# Mutating a nanobody against ribosomal protein bS16

The target is small ribosomal subunit protein bS16 from Nitrosomonas europaea: MVVVRLARGGAKKRPFYSMVVADSRNRRDGKFIERVGFYNPRATGGEESLRIQMDRLTYWQSKGAQLSDTVSRLVKQFGRQQKAAQPQE

The starting binder is a nanobody (VHH): ELQLVESGGGLVQAGGSLTVSCAASGFTFSDSLLHWSRQAPGKERELVATIFGEGYRYYADTVKGRFTISRDNAKNTLYLQMNSLKPEDTAMYYCARHALRPGGNNYWGQGTQVTVSG

Computed backbone of the complex, before any changes:
């Protein structure tokens, strides 16, 4: 089964997560098919904390990929953040 | 029953405009990722535009500035306004819904044909 989930990377003290499409049988932080975004929980105000390539995410969902619980939350968060930023204030 | 039904396709001259619609039943838009995709003969289906959350919108580079995705939650209808149409926009246009929760269902419409001549 194809899933969209986070894969942990970065330094031990500064975790960084790639949002990846993977076969669910693979280890979480192992091989993946495609990276479609990232989540940096340690991002400061000038850094992006969350980016999602919506075209790639939507493509894989159209092929039956399931979102993990965490990715589902981050997609909703991404939508709220982008809506708030649309006025460019 | 959960359904998506597209309408509004047709023949239009290059440079013209057309709006396609997608009527939904059996689910709420607020917890959904909604999109339009298109498939031209002999090509793979490609994403055109997405709307989700509080109205965040994404557009493929090939349609940005010409197409507008919108929705009317009271009518449970998704729209794609297409302006400045080109012959390369000719395709079957599909609406789709993906749940933004684990285990939620995905739905596709049957498609509506848009043909741009000239």
């Amino acid at each position: 089964m194809v899933v969209v989930r986070l894969a942990r990377g970065g330094a031990k003290k500064r975790p960084f997560y790639s949002m990846v499409v993977a076969d669910s049988r693979n280890r979480r932080d192992g091989k993946f098919i495609e990276r479609v975004g990232f989540y940096n929980p340690r991002a400061t105000g000038g850094e992006e904390s969350l980016r999602i390539q919506m075209d790639r995410l939507t493509y894989w969902q159209s092929k039956g990929a399931q979102l993990s619980d965490t990715v589902s939350r981050l997609v909703k968060q991404f939508g709220r953040q982008q809506k708030a930023a649309q006025p460019q204030e | 029953e959960l359904q998506l039904v597209e309408s509004g396709g047709g023949l239009v001259q290059a440079g013209g405009s057309l709006t396609v619609s997608c009527a939904a039943s059996g689910f709420t838009f607020s917890d959904s990722l909604l999109h339009w995709s298109r498939q031209a003969p002999g090509k793979e289906r490609e994403l055109v535009a997405t709307i989700f959350g509080e109205g965040y919108r994404y557009y493929a580079d090939t349609v940005k500035g010409r197409f507008t995705i919108s929705r009317d939650n009271a009518k449970n209808t998704l729209y794609l306004q297409m302006n400045s149409l080109k012959p390369e926009d000719t395709a079957m246009y599909y609406c789709a819904r993906h749940a933004l929760r684990p285990g939620g269902n995905n739905y596709w419409g049957q498609g509506t044909q848009v043909t741009v001549s000239g």

The site is largely helical. The binder's CDR2 lies against target M54, D55 and the stretch from V75 to K83, while CDR3 reaches target Q61, D69, V75 and K76. Binder H35 in CDR1 and framework residues L47 and W108 together cover target D55, T58 and S62.

All structures and binding effects here come from computation, with nothing measured. Numbering is sequential along each chain and follows no antibody scheme. Mutations are always in the binder, and each trial is built on and compared with the reference, the best design so far.

1. Y58→D/H98→Y replaces a CDR2 tyrosine resting on target D55 and a CDR3 histidine resting on target Q61. Predicted affinity decreases. The variant cannot be placed reliably, so its contacts are unknown. An aspartate beside target D55 could be repelled, though the larger ring at 98 may also contribute.

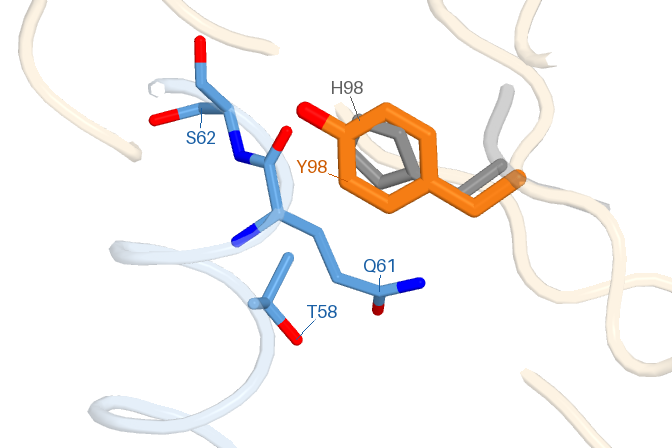
H98→Y near target T58, Q61 and S62, with the old side chain gray, the new one orange and target residues blue. These views use one predicted model apiece and draw its polar contacts as dashes; the text follows the consensus of the predictions, so the two can differ.

2. L33→T/Y58→H/P102→K alters all three CDRs. L33 grazes target M54, T58 and Q61, Y58 meets target D55, and P102 sits against target D69. The calculation disfavors the combination and yields no dependable geometry. Lysine near an aspartate looks attractive, but nothing shows that a salt bridge forms.

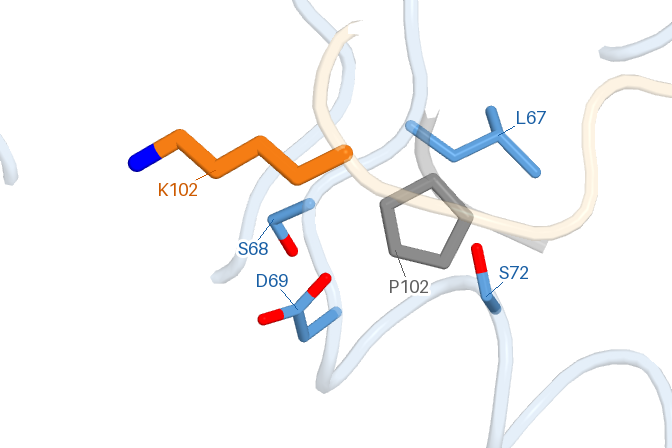
P102→K beside target L67, S68, D69 and S72.

3. F52→K/Y56→F/P102→S changes two CDR2 aromatics, F52 on target M54, V75 and G79 and Y56 on target G79 and Q82, plus the proline by target D69. The variant is expected to be a weaker binder. Its placement is uncertain, but putting a charge against methionine and valine is a plausible cost.

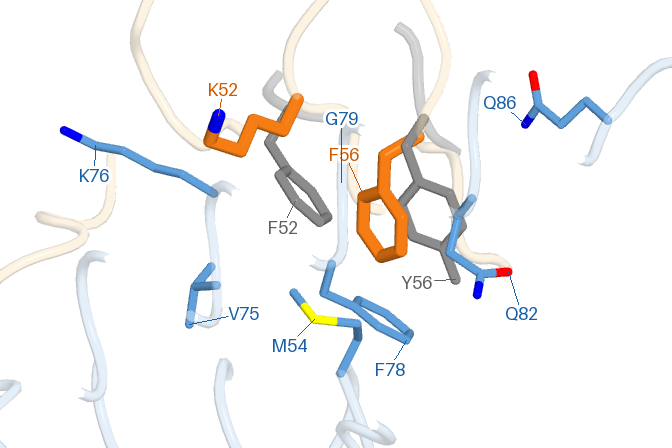
Y56→F and F52→K, overlaid on the earlier design's pose, near target M54, V75, G79 and Q82.

4. F52→W/R101→L enlarges the ring on target M54, V75 and G79 and removes a CDR3 arginine that only brushes target S72. The modelled interaction gets weaker, with no trustworthy structure to inspect. Tryptophan may be too bulky here, or the arginine may matter more than its light contact suggests.

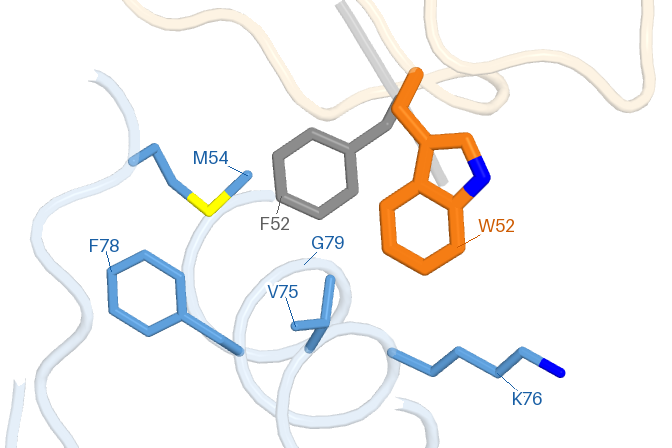
F52→W among target M54, V75, F78 and G79.

5. E54→S/G103→L shortens a CDR2 glutamate that lies against target K83 and hydrogen-bonds to it through the backbone, and replaces a CDR3 glycine skimming target Q66. Predicted affinity increases greatly, and this becomes the reference. S54 hydrogen-bonds to the backbone of target G79 and contacts target R80 and K83, while L103 finds no steady partner. Nearby, F52 trades target V75 for F78, L47 gains target M54 and Y56 gains target K83; Y58 leaves target D55 and P102 leaves target D69. A short hydroxyl side chain probably lets CDR2 sit better on the helix, although the two mutations are not tested separately.

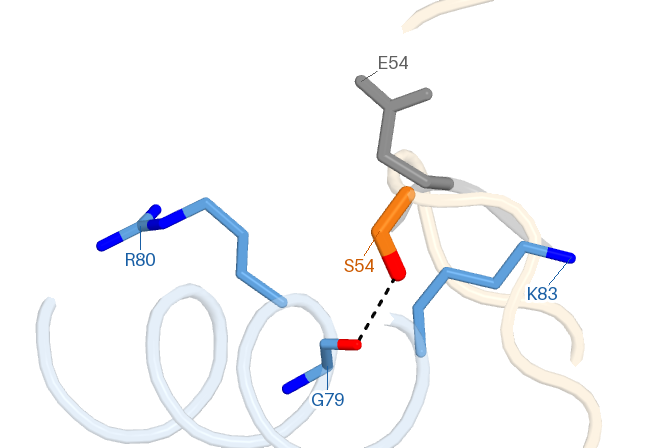
E54→S beside target G79, R80 and K83.

6. H98→A/N106→T trims two CDR3 residues. In the current reference, H98 hydrogen-bonds to target T58 and Q61, and N106 to the backbone of target Q61. The pair is predicted to stabilize the complex and is carried forward. A98 and T106 make only glancing contact with target Q61, so the contacts do not explain the gain. Perhaps the old hydrogen bonds did not repay the cost of stripping water from those polar groups.

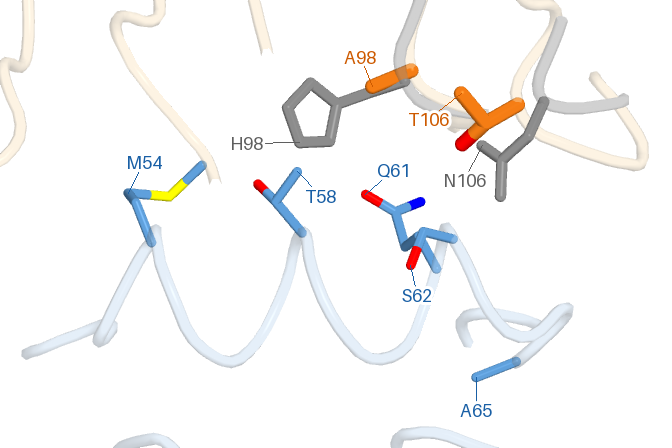
H98→A and N106→T near target T58, Q61 and S62.

7. Y56→P/R101→A removes a ring lying along target G79, Q82, K83 and Q86, and an arginine that now makes a salt bridge with target D69 and a backbone hydrogen bond to target S72. Predicted affinity decreases sharply, and the binding mode is unresolved. Both loops give up contacting side chains, and proline may also distort CDR2.

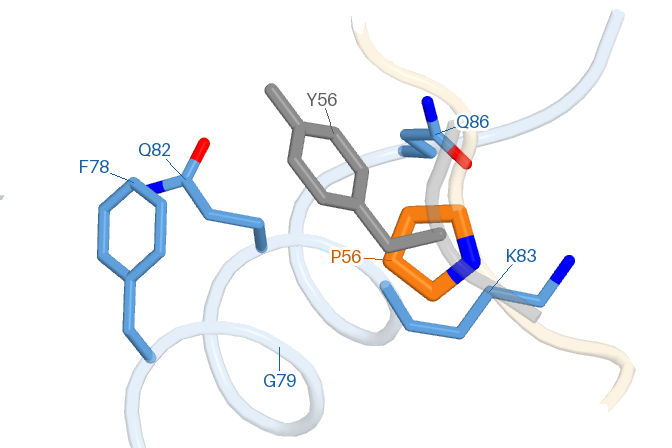
Y56→P, overlaid on the earlier design's pose, near target G79, Q82, K83 and Q86.

8. S54→Y/R101→H puts rings in place of the serine bonded to target G79 and the arginine paired with target D69. The calculation strongly disfavors this variant and cannot settle on its position. Tyrosine may not fit where serine does, and histidine, shorter and mostly neutral, is unlikely to preserve the salt bridge.

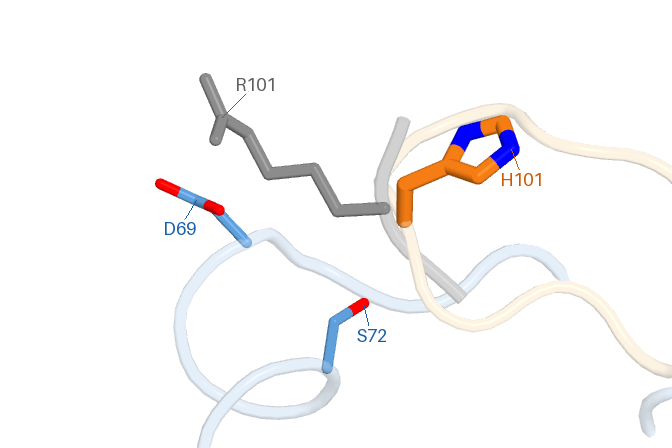
R101→H beside target D69 and S72.

9. G55→A/L100→F enlarges a CDR2 glycine at the edge of target K83 and a CDR3 leucine seated on target S72, V75 and K76. A much weaker binder is expected. With no reliable structure, the reason is conjecture: the CDR2 turn may need glycine's flexibility, or the leucine's niche may not take a rigid ring.

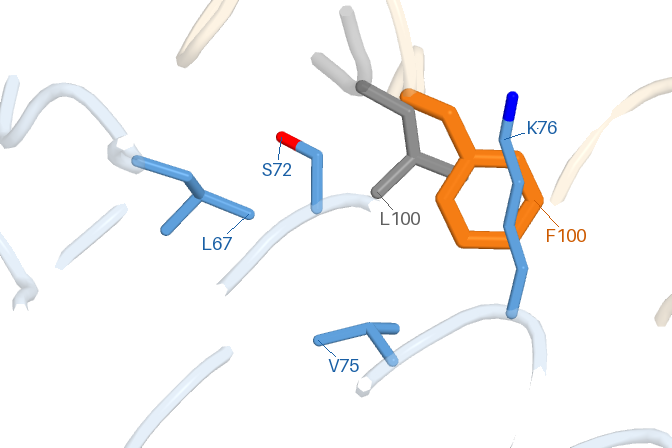
L100→F among target L67, S72, V75 and K76.

10. F52→V/Y56→V/R101→L makes three interface residues aliphatic. F52 touches target M54, F78 and G79, Y56 runs from target G79 to Q86, and R101 engages target D69 and S72. The modelled interaction gets far weaker, and no new contacts can be assigned. Valines probably cannot cover the surface the rings do, and leucine cannot pair with a charge.

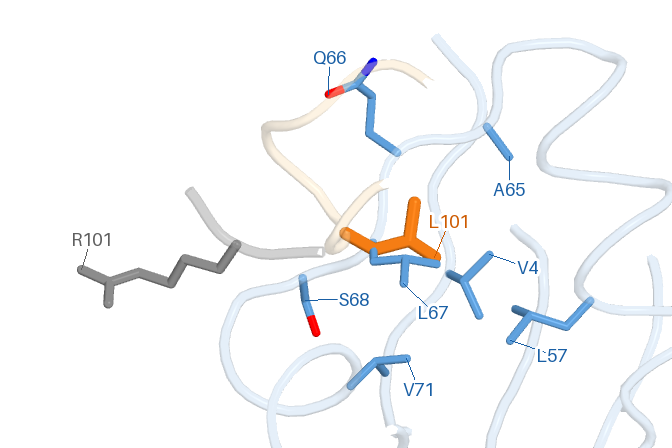
R101→L, overlaid on the earlier design's pose, near target Q66, L67, S68 and V71.

11. F29→V/G53→S/P102→W changes one residue in each CDR, none in steady contact with the target in the reference. Predicted affinity increases, and all three mutations are kept. V29 and S53 still have no stable partner, but W102 spreads over target M1, V3, Q66, L67 and S68. The binder's backbone gains hydrogen bonds from L100 to target S72 and from L103 and G104 to target Q66, while R101 loses its salt bridge to target D69. The broad indole is the likeliest source of the gain, though indirect help from the other mutations is possible.

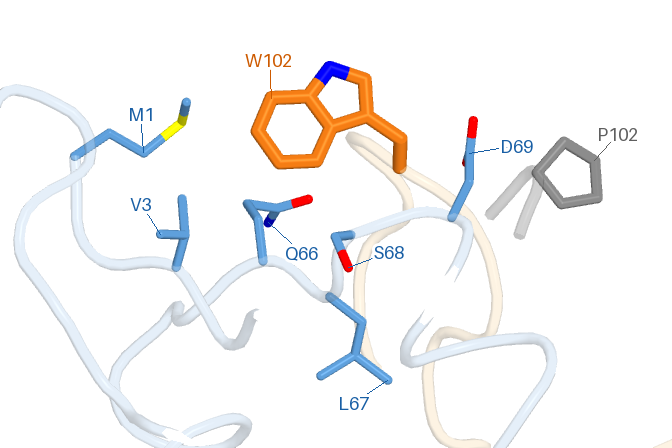
P102→W, with the earlier binder overlaid on the variant's pose, near target M1, V3 and Q66 to D69.

12. S53→G/S54→E/W102→P restores three starting residues. S53 has no steady contact, S54 bonds to target G79, and W102 covers the patch around target V3 and L67. This is predicted to destabilize the complex severely. The binder shifts: E54 touches target K83 and Q86, P102 meets target D69 and S72, and G53 has no partner. L47 also loses target M54 and T58. Losing both the serine's hydrogen bond and the indole probably loosens the grip at either end of the site.

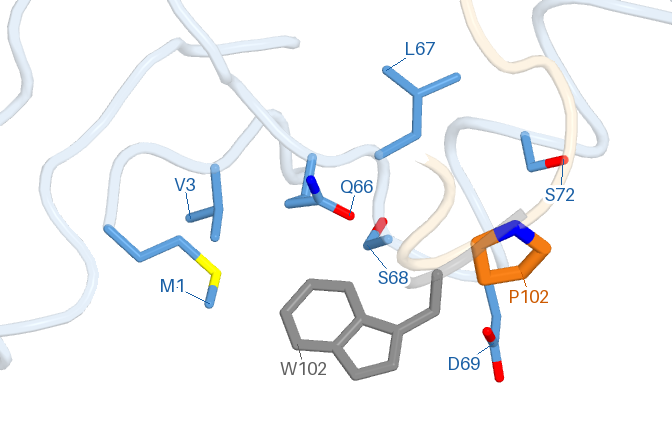
W102→P near target M1, V3, Q66 to D69 and S72.

13. S54→E/W102→P/N105→R again replaces the serine on target G79 and the tryptophan by target V3, now along with a CDR3 asparagine that grazes target Q66. Predicted affinity decreases. E54 contacts only target R80, P102 only target D69, and R105 nothing consistently. The same lost interactions are the likely cause; the milder drop than in trial 12 could reflect either S53 or R105.

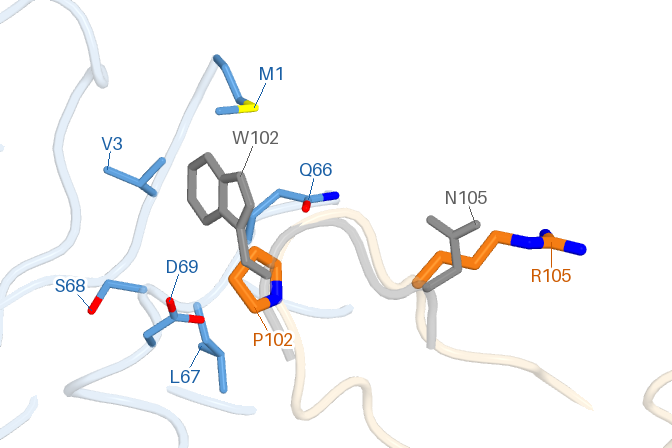
W102→P and N105→R near target M1, V3 and Q66 to D69.

14. T50→L/Y56→E/W102→K changes a CDR2 threonine that just reaches target M54, and puts charges in place of the rings on target G79 to Q86 and the target V3 patch. The result is heavily disfavored by the calculation. L50 settles on target M54 and E56 on target G79, R80 and K83, but K102 merely skims target Q66, L67 and D69, and S54 loses its bond to target G79. Neither new charge forms a salt bridge, which suggests that nearby opposite charges do not make up for lost aromatic packing.

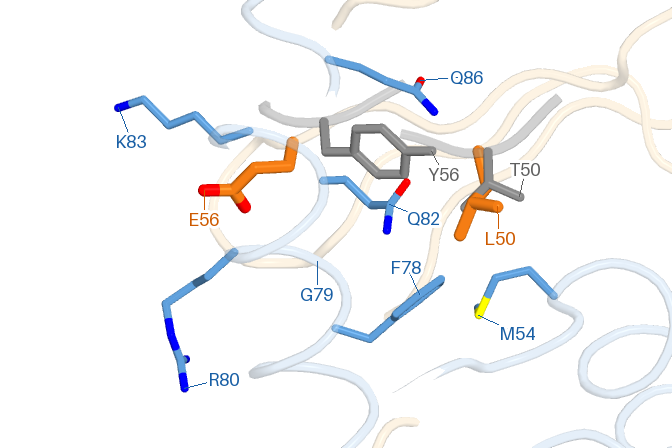
Y56→E and T50→L near target M54, G79, R80 and K83.

15. A99→Q/L103→S/G104→H alters CDR3 residues that hydrogen-bond through their backbones, A99 to target Q61 and the others to target Q66. The modelled interaction weakens. Q99 and S103 keep those bonds, and Q99 adds others to target Q66 and the backbone of target L67, but H104 retains only a faint touch on target Q66. Glycine may allow a loop shape that histidine resists, at a cost the added bonds do not cover.

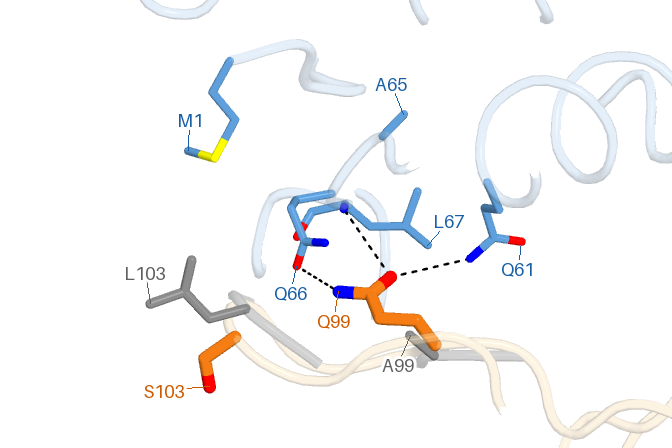
A99→Q and L103→S near target Q61, Q66 and L67.

16. S54→E/W102→A exchanges the serine bonded to target G79 and cuts the side chain covering target M1, V3 and Q66 to S68 down to a methyl. The variant is expected to bind more weakly. E54 still meets target R80 and K83 but lacks the hydrogen bond, A102 only brushes target Q66 to D69 and S72, and L103 loses its backbone bond to target Q66. Alanine, like proline and lysine, seems a poor substitute for the indole, though position 102 never changes alone.

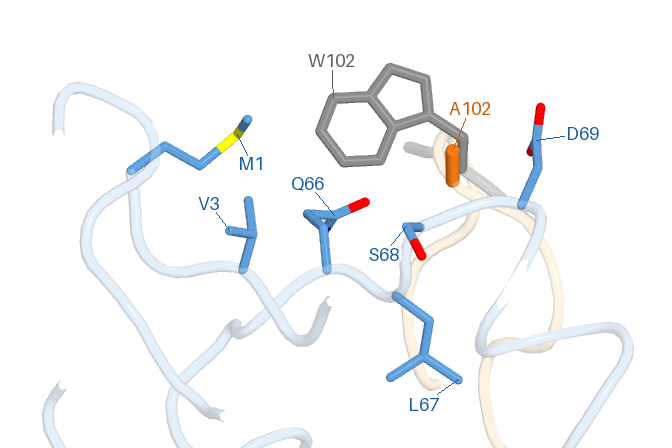
W102→A near target M1, V3 and Q66 to D69.

The best design overall is the one from trial 11, carrying F29→V/G53→S/E54→S/H98→A/P102→W/G103→L/N106→T, with a predicted affinity far above that of the start and a confidently modelled interface.

Its sequence is: ELQLVESGGGLVQAGGSLTVSCAASGFTVSDSLLHWSRQAPGKERELVATIFSSGYRYYADTVKGRFTISRDNAKNTLYLQMNSLKPEDTAMYYCARAALRWLGNTYWGQGTQVTVSG

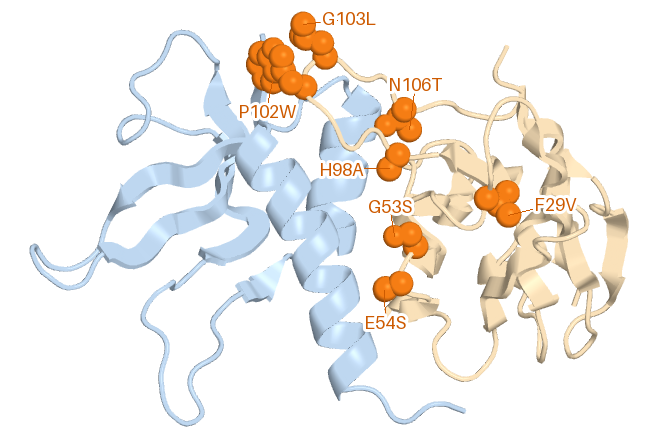
The whole final complex, with the target pale blue, the binder pale orange and side chains that differ from the start as orange spheres.

Against this target, the predictions favor aromatic packing alongside small residues that allow a close approach. In CDR2, that means phenylalanine at 52 on target M54, F78 and G79, a small hydrogen-bonding serine at 54 for the backbone of target G79, and tyrosine at 56 along target G79 to Q86. In CDR3, they favor leucine at 100 on target V75 and K76, tryptophan at 102 over target M1, V3 and Q66 to S68, and the compact pair A98 and T106. Backbone hydrogen bonds from binder 99, 100, 103 and 104 hold this loop to target Q61, S72 and Q66, while the unmutated H35, L47 and W108 cover the helix from target M54 to S62.

The predictions disfavor combinations that put charged or small residues in place of the rings at binder 52, 56 and 102, add bulk at 52, 54 or 100, or replace the glycines at 55 and 104. Every variant lacking R101 also fares worse in the calculation, although its salt bridge is absent from the final model. Because the mutations always come in groups, each single-position preference remains an inference.